The binder covers an exposed strand of its target, a YbgC/FadM family acyl-CoA thioesterase from Cellvibrionales, along with a neighboring helix and nearby loops. It is an 86-residue minibinder whose third strand pairs with that target strand, backbone to backbone. All structures and binding effects here are computed estimates, and only experiments could confirm them.

Target sequence: MNDFDMKARVYIEDTDAGGIVYYANYLRFMERARTEFFRRLGYLKPALFNGFQFVVRDVSVRYLKPAFLDDELSISVALIGVSRFAFEMSQEIHRFDERLVIGFVKSVCVEEKNKRLTKMPNKLFELLQSHTIQ

Starting binder sequence: MRREIEEINSREALRAALRRFMRAFNANGPEATVYLYAGGRRISLTFVAESMVFLGQTSPEEMVDLVMDWLDEEATAFRIERLYDN

This is the structural model for those sequences.
Amino acid sequence: MNDFDMKARVYIEDTDAGGIVYYANYLRFMERARTEFFRRLGYLKPALFNGFQFVVRDVSVRYLKPAFLDDELSISVALIGVSRFAFEMSQEIHRFDERLVIGFVKSVCVEEKNKRLTKMPNKLFELLQSHTIQ
Amino acid sequence: MRREIEEINSREALRAALRRFMRAFNANGPEATVYLYAGGRRISLTFVAESMVFLGQTSPEEMVDLVMDWLDEEATAFRIERLYDN
């Protein structure tokens, strides 16, 4: 299974006075979609698990076109790489078939107490590996 | 392609640099990218011409605040690299 997306309606609280989505809110939509991706796999709060956590190492956002009040957005999550220490995701935000934002996120697994790089649990690694796009 | 690099030694100076970047996007071509490096983290923001029309409209401050909140609050040394597409 390689496709996942979350739908979100743009409400007035997401926009400036002119009805244009704040640039920061695209990152919030993307983060919410990643949370729902992990929820679908049975993992809640994927940043804080049993002595380890994921921390974002790299984020890249390419803003192509604005979203407006009352738009229905589709926010995708695609796992494009995984190792025992890290995962990489590609995300896009669309309005119908129009692409508005492209994002990439790399997160690394660290021990919660000392923030040193550590291996993620094997069960999680295998699960993520099985959901990685070929 | 034109590249500008700034070494920045305080959070206040970083905030000011980000404001300059957000206000100057349309000056140099159809898109612009900023890379921000701090404490082993990297943020890349790319704005293309169609999306740039509203960057100065309401609040460069909100994006500036978001970027500053993402960075380690104890970090005091930063590097900004700006790339312009000609």
């Amino acid at each position: 299974m390689n496709d996942f997306d979350m739908k979100a309606r743009v409400y007035i609280e997401d926009t400036d006075a002119g009805g244009i989505v704040y640039y920061a809110n695209y990152l919030r939509f993307m983060e919410r979609a990643r949370t729902e991706f992990f929820r679908r796999l049975g993992y809640l709060k994927p940043a804080l698990f049993n002595g380890f956590q994921f921390v974002v190492r790299d984020v890249s956002v390419r803003y192509l076109k604005p979203a407006f009040l009352d738009d229905e957005l589709s926010i995708s999550v695609a796992l494009i790489g995984v190792s025992r220490f890290a995962f990489e995701m590609s995300q896009e935000i669309h309005r119908f078939d129009e692409r508005l934002v492209i994002g990439f996120v790399k997160s690394v697994c660290v021990e919660e107490k000392n923030k040193r790089l550590t291996k993620m649990p094997n069960k999680l690694f295998e699960l993520l590996q099985s959901h990685t796009i070929q | 392609m034109r590249r500008e690099i700034e070494e920045i030694n305080s959070r206040e100076a970083l905030r000011a640099a980000l404001r300059r970047f957000m206000r100057a996007f349309n000056a140099n071509g159809p898109e612009a990218t900023v890379y921000l490096y701090a404490g082993g983290r990297r943020i890349s923001l790319t704005f293309v011409a169609e999306s740039m029309v509203f960057l100065g409209q309401t609040s460069p401050e909100e994006m500036v605040d978001l970027v500053m909140d993402w960075l380690d609050e104890e970090a005091t040394a930063f590097r900004i690299e700006r790339l312009y597409d000609n």

Each design makes one mutation in the template, meaning the best binder so far, and is compared with it. Residues belong to the binder unless marked as the target's.

## Design 1: L45->R

L45, on the pairing strand, rests against target V61 and Y63. What does L45->R do?

The modelled interaction gets much weaker, and the binder has no reliable placement. Arginine probably brings a charge into a hydrophobic patch that offers no partner to balance it.

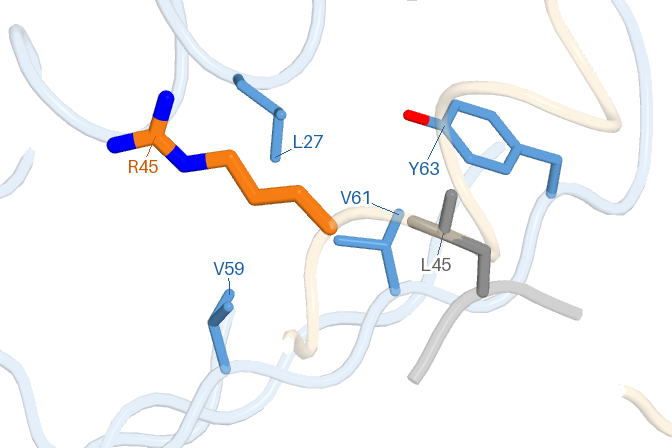
L45->R beside target L27, V59, V61 and Y63, with the old side chain gray, the new one orange and target residues blue. Throughout, dashed lines are the polar contacts of just the one model drawn; a bond that most other predictions lack is treated as absent in the text.

## Design 2: S51->T

In the loop after the pairing strand, S51 hydrogen-bonds through its backbone to target Y23. It also touches target Y63 and bonds to that residue's backbone. How does S51->T fare?

This design is less likely to bind, by the model, and its position on the target is uncertain. Threonine keeps the hydroxyl, so its extra methyl group may crowd the site or alter the loop's shape.

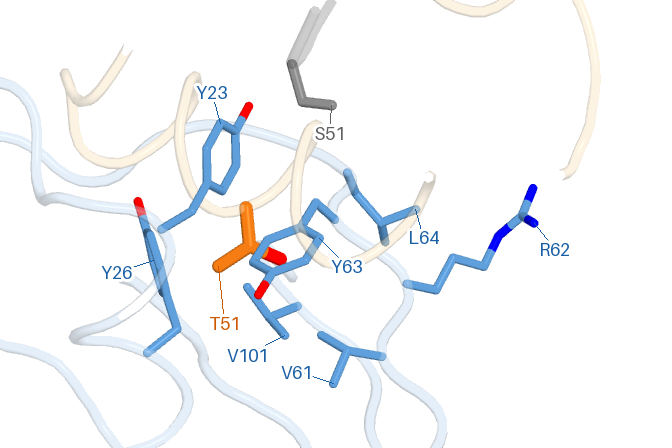
S51->T near target Y23, R62, Y63 and L64.

## Design 3: T46->D

T46, midway along the pairing strand, makes backbone hydrogen bonds with target V61 and Y63 and lies against target R62. What follows from T46->D?

The mutation is predicted to be harmful. The binder sits differently, and D46 has no lasting target contact. Although aspartate could attract an arginine, it is poorly suited to strands, which may matter more here.

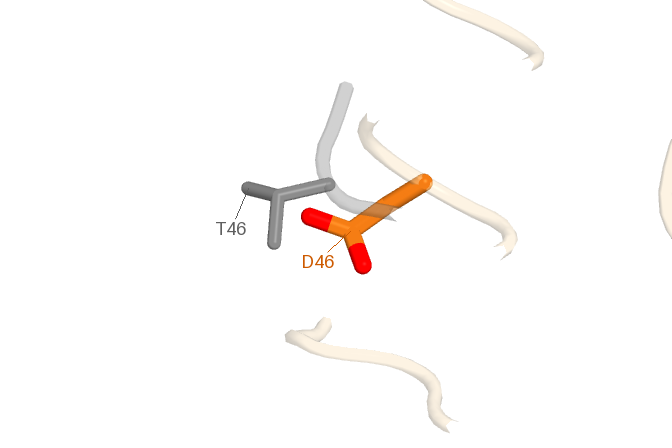
T46->D, with no target residue near enough to draw.

## Design 4: E50->Y

The loop residue E50 lies against target K65. What is the effect of E50->Y?

Binding becomes far less likely, by the model, and no dependable arrangement emerges. Glutamate may offer a useful attraction to the lysine even without a defined salt bridge, and a neutral ring would give that up.

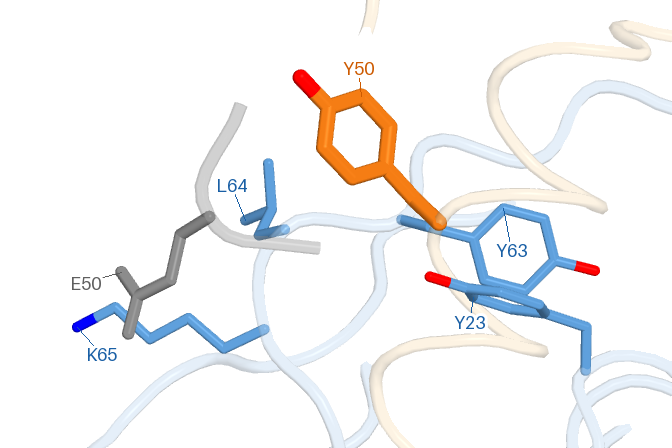
E50->Y alongside target Y23, Y63, L64 and K65.

## Design 5: T46->E

T46 pairs with the backbone of target V61 and Y63 while touching target R62. What happens with T46->E?

The modelled interaction gets weaker. The binder adopts another pose, in which E46 holds no steady contact. Both acidic replacements fall short, suggesting that threonine's branched, strand-favoring shape is worth more than a negative charge near target R62.

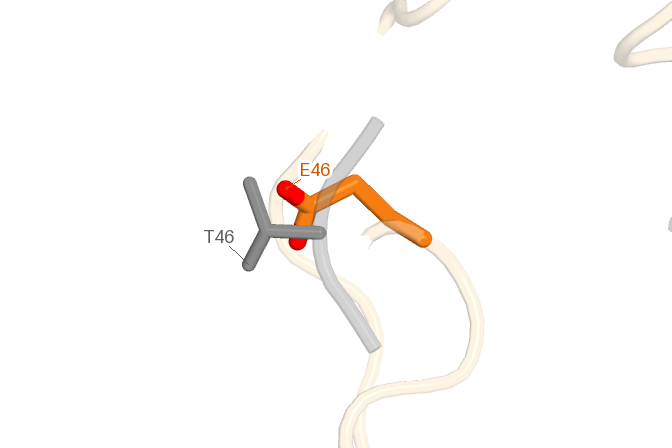
T46->E, with no target residue in drawing range.

## Design 6: M63->R

From the second helix, M63 reaches target Y23, A24 and Y63. How does M63->R compare?

It is predicted to be very harmful, leaving the binder without a trustworthy pose. Both side chains are long and flexible, but methionine is nonpolar. Burying arginine's charged tip among these residues probably costs too much.

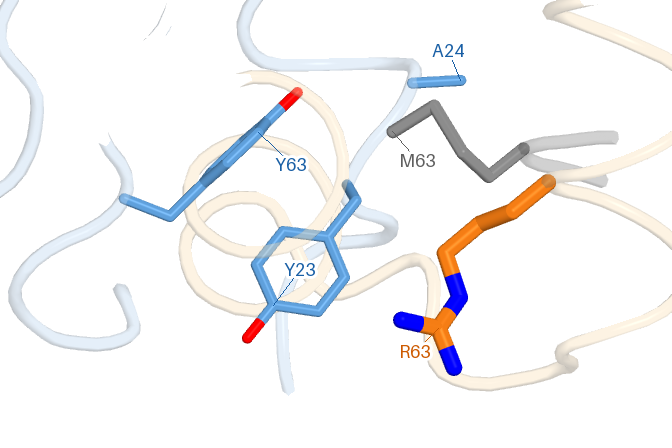
M63->R with target Y23, A24 and Y63.

## Design 7: S44->N

On the pairing strand, S44 shares backbone hydrogen bonds with target V59 and V61 and touches target S60. What comes of S44->N?

By the model, the variant is less likely to bind. It docks differently, with no consistent target contact for N44. Asparagine tends to favor turns over strands and may unsettle the pairing.

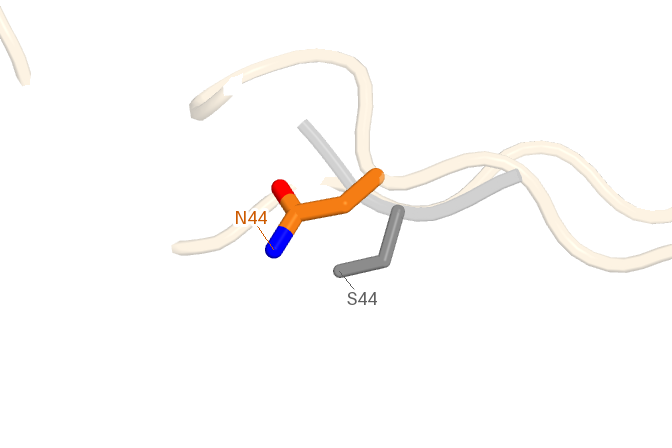
S44->N, with no target residue close enough to show.

## Design 8: F54->V

F54 extends from a loop to meet target I20, Y23 and P66. Does F54->V change the prediction?

The mutation is predicted to be harmless but brings no clear gain, so the template keeps F54. Of the three contacts, valine retains only target I20. The ring's wider reach therefore seems dispensable.

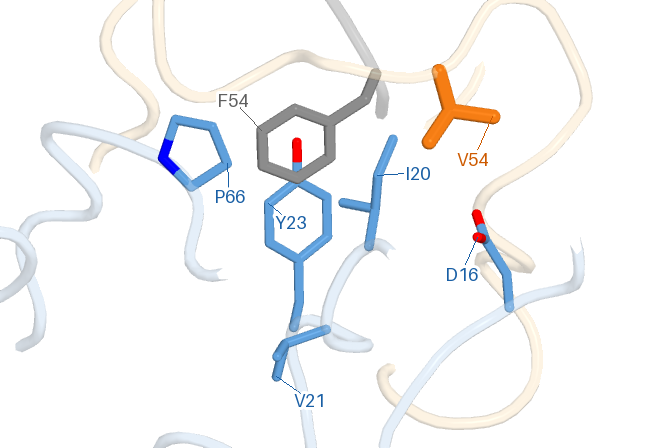
F54->V among target D16, I20, V21, Y23 and P66.

## Design 9: E31->W

E31, on the second strand, forms a salt bridge with target R62. Where does E31->W lead?

The modelled interaction gets far weaker, and the binder cannot be placed with confidence. Tryptophan cannot form the salt bridge, which is a likely cause, though its bulk may also contribute.

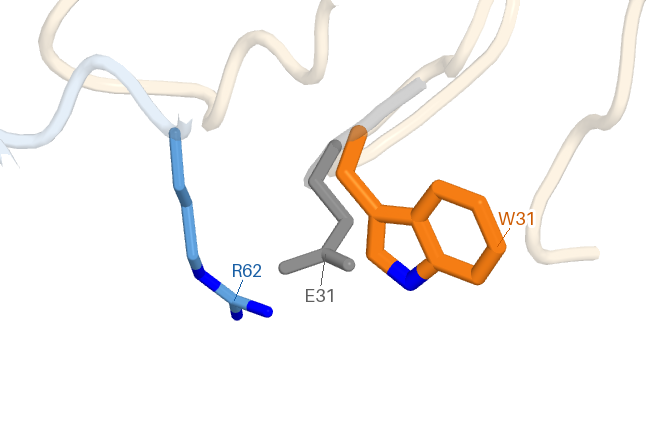
E31->W and target R62.

## Design 10: L36->V

L36 also belongs to the second strand but has no steady contact with the target. What does L36->V bring?

The modelled interaction gets much stronger, and this design becomes the template. V36 has no steady target contact either. Elsewhere, R41 gains a hydrogen bond to the backbone of target V56. E62 now touches target Y23 and bonds to its backbone, while M63 loses contact with that tyrosine.

The effect appears indirect. Valine favors strands and may settle the binder's sheet or core, although the contacts do not establish this.

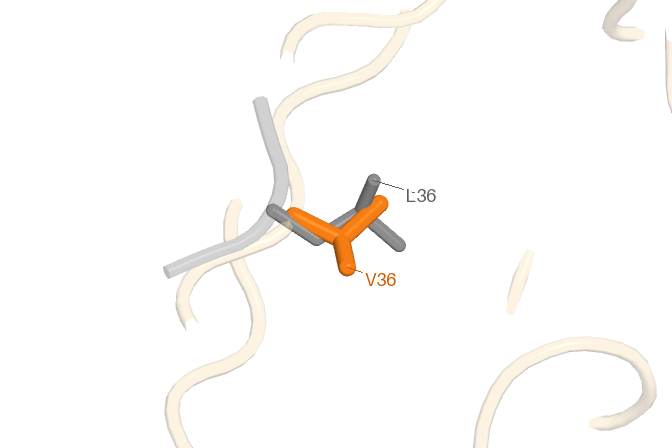
L36->V, with no target residue near enough to appear.

## Design 11: I43->W

In the template, now carrying V36, I43 on the pairing strand presses against target V59. How does I43->W turn out?

The change is predicted to be strongly harmful. The binder shifts, with W43 touching target R57 and hydrogen-bonding to the backbone of target V56. L45 loses target V61 and Y63, and R41 gives up its hydrogen bond and sits near the like charge of target R57.

New contacts from F54 to target K65 and from M63 to target Y23 do not compensate. The large ring probably pushes the strand out of its close fit.

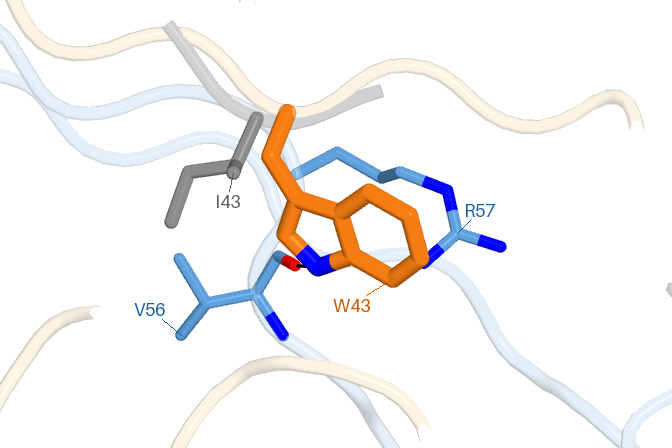
I43->W next to target V56 and R57.

## Design 12: E50->L

E50, the loop neighbor of target K65, remains in the template. What results from E50->L?

The design is much less likely to bind, by the model, and has no convincing pose. Leucine is smaller than tyrosine yet also fares badly, which points toward lost charge or polarity more than ring size.

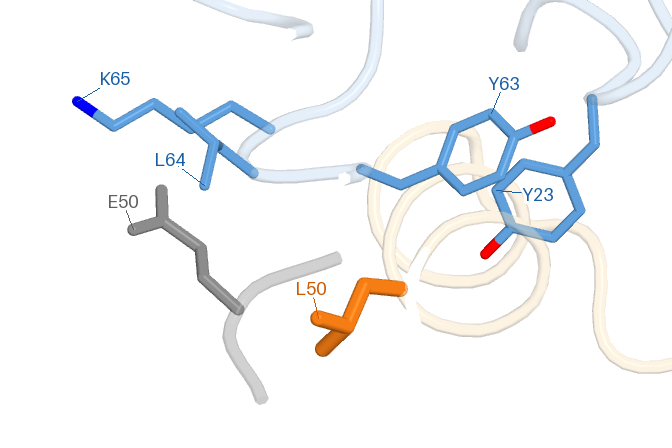
E50->L near target Y23, Y63, L64 and K65.

## Design 13: F47->M

F47, on the pairing strand, nestles against target Y23 and Y63. What does the model make of F47->M?

The modelled interaction weakens sharply. In a different pose, M47 touches target A86 and makes a hydrogen bond from its backbone to target R57. A flexible chain probably cannot replace a flat ring against the two tyrosines.

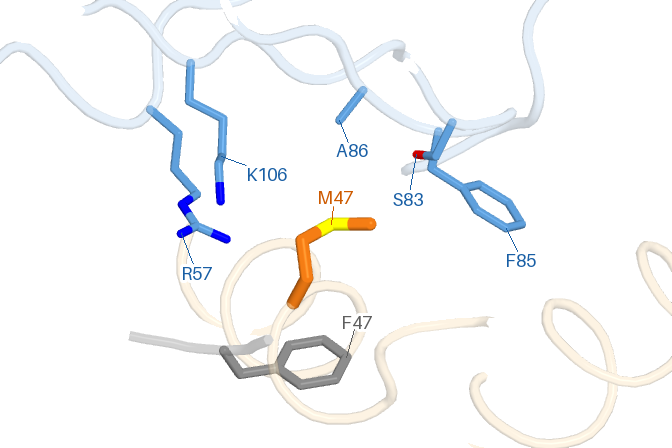
F47->M with target R57, S83, F85, A86 and K106.

## Design 14: S51->Y

In this template, the loop residue S51 touches target Y63 and hydrogen-bonds to its backbone. What is expected of S51->Y?

This mutation is predicted to be highly harmful, with no reliable binding arrangement. Tyrosine carries its hydroxyl much farther out than serine does. Together with the threonine result, this suggests that the site has room only for a small side chain.

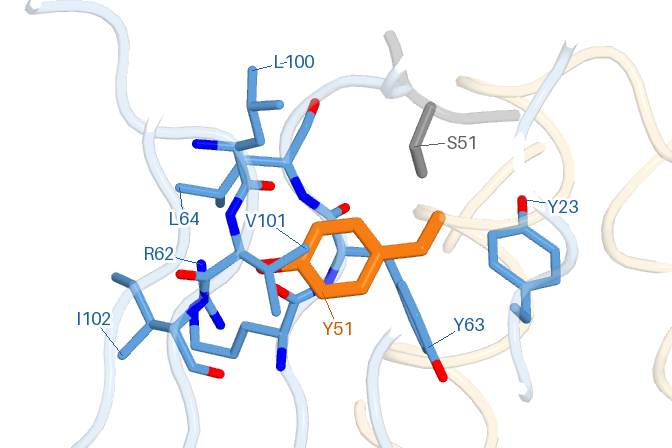
S51->Y beside target Y23, R62, Y63 and L64.

## Design 15: R41->V

Near the start of the pairing strand, R41 hydrogen-bonds to the backbone of target V56. How does R41->V rank?

The modelled interaction stays about the same, and R41 is retained. Valine only grazes target V56 and R57. M22 and F25 gain contact with target Y23, and S51 with target K65, while I43, L45 and E62 lose their packing against target V59, Y63 and Y22, respectively. These changes may offset one another, and the arginine's hydrogen bond appears inessential.

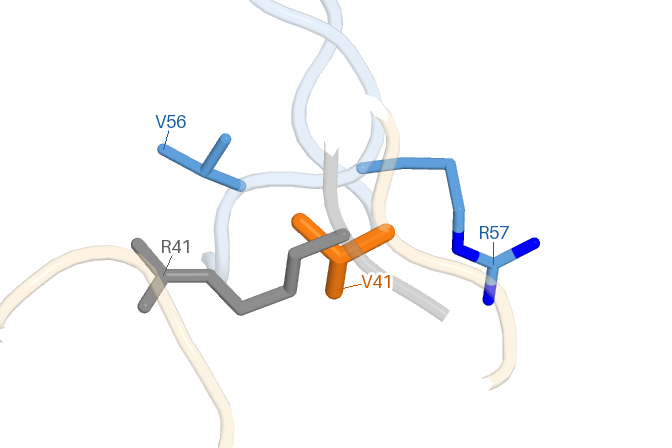
R41->V by target V56 and R57.

## Design 16: M22->K

M22 sits in the first helix, with no lasting target contact in the template. What happens after M22->K?

The mutation is predicted to be helpful and joins V36 in the template. K22 lies against target Y23, and M63 regains its contact with the same ring. Lysine can lay its carbon chain along an aromatic face while keeping its charge in water, which may explain the gain.

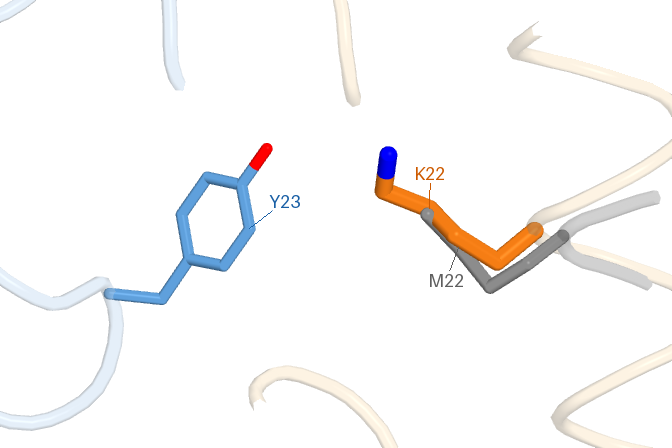
M22->K and target Y23.

## Design 17: F47->L

With K22 in place, F47 still meets target Y23 and Y63. How does F47->L perform?

By the model, binding is far less likely. The binder takes a different position, where L47 touches target F85. Neither leucine nor methionine preserves the original pose, so this site seems to need aromatic shape as well as hydrophobicity.

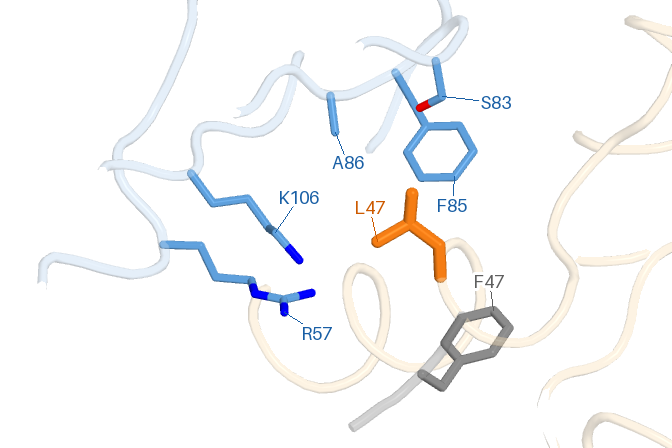
F47->L with target R57, S83, F85, A86 and K106.

## Design 18: E50->W

E50 now only brushes target L64 and K65. What effect does E50->W have?

The modelled interaction gets much weaker, and the binder's placement is unresolved. All three hydrophobic replacements do poorly here, which such light contacts do not explain. Glutamate may act through longer-range attraction or by keeping this part of the loop facing water.

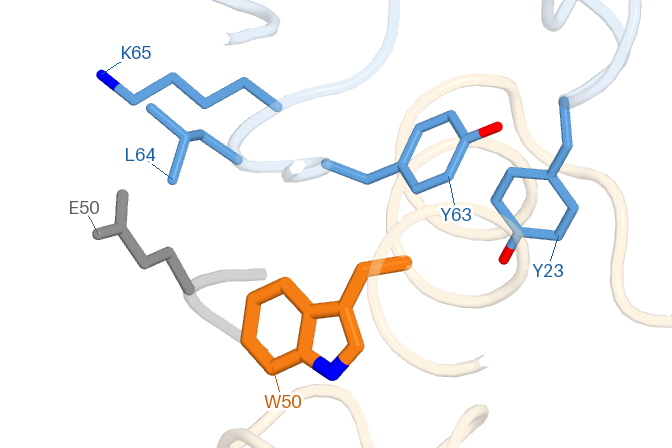
E50->W near target Y23, Y63, L64 and K65.

## Design 19: S44->T

S44 still pairs with the backbone of target V59 and V61 and lies against target S60. What does S44->T do?

It is predicted to be harmless, with no clear advantage, so the template is unchanged. T44 makes the same contacts, though F54 loses touch with target P66. Unlike asparagine, threonine suits a strand, which probably preserves the pairing.

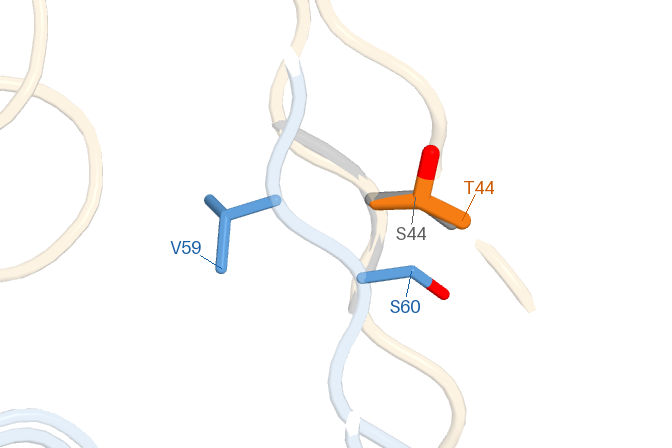
S44->T beside target V59 and S60.

## What the target wants from a binder

The best binder overall is design 16, which carries L36->V and M22->K. Its modelled interaction is much stronger than that of the starting design.

Final binder sequence: MRREIEEINSREALRAALRRFKRAFNANGPEATVYVYAGGRRISLTFVAESMVFLGQTSPEEMVDLVMDWLDEEATAFRIERLYDN

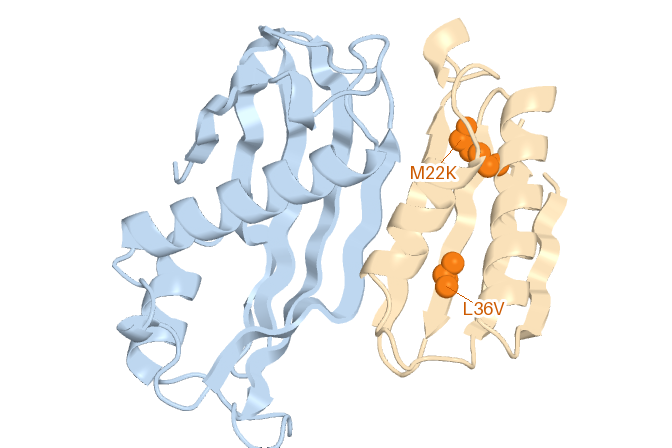
The final complex, with the target pale blue, the binder pale orange and the side chains from L36->V and M22->K as orange spheres.

The predictions favor a binder strand, from R42 to V48, whose backbone pairs with target R57, V59, V61 and Y63. Its nonpolar face uses I43 against target V59, L45 against target V61 and Y63, and aromatic F47 against target Y23 and Y63. On the other face, they favor serine or threonine at 44 and threonine at 46, with nearby E31 supplying a salt bridge to target R62.

Around target Y23, the preferred binder places K22, E62, nonpolar M63 and L66. It also keeps glutamate at 50, a small serine at 51 and valine at 36, away from the interface. Positions 41 and 54 are more forgiving, as each accepts valine.

The predictions disfavor arginine at 45 or 63, tryptophan at 31 or 43, asparagine at 44, acids at 46, nonaromatic substitutes at 47, hydrophobic residues at 50 and larger side chains at 51.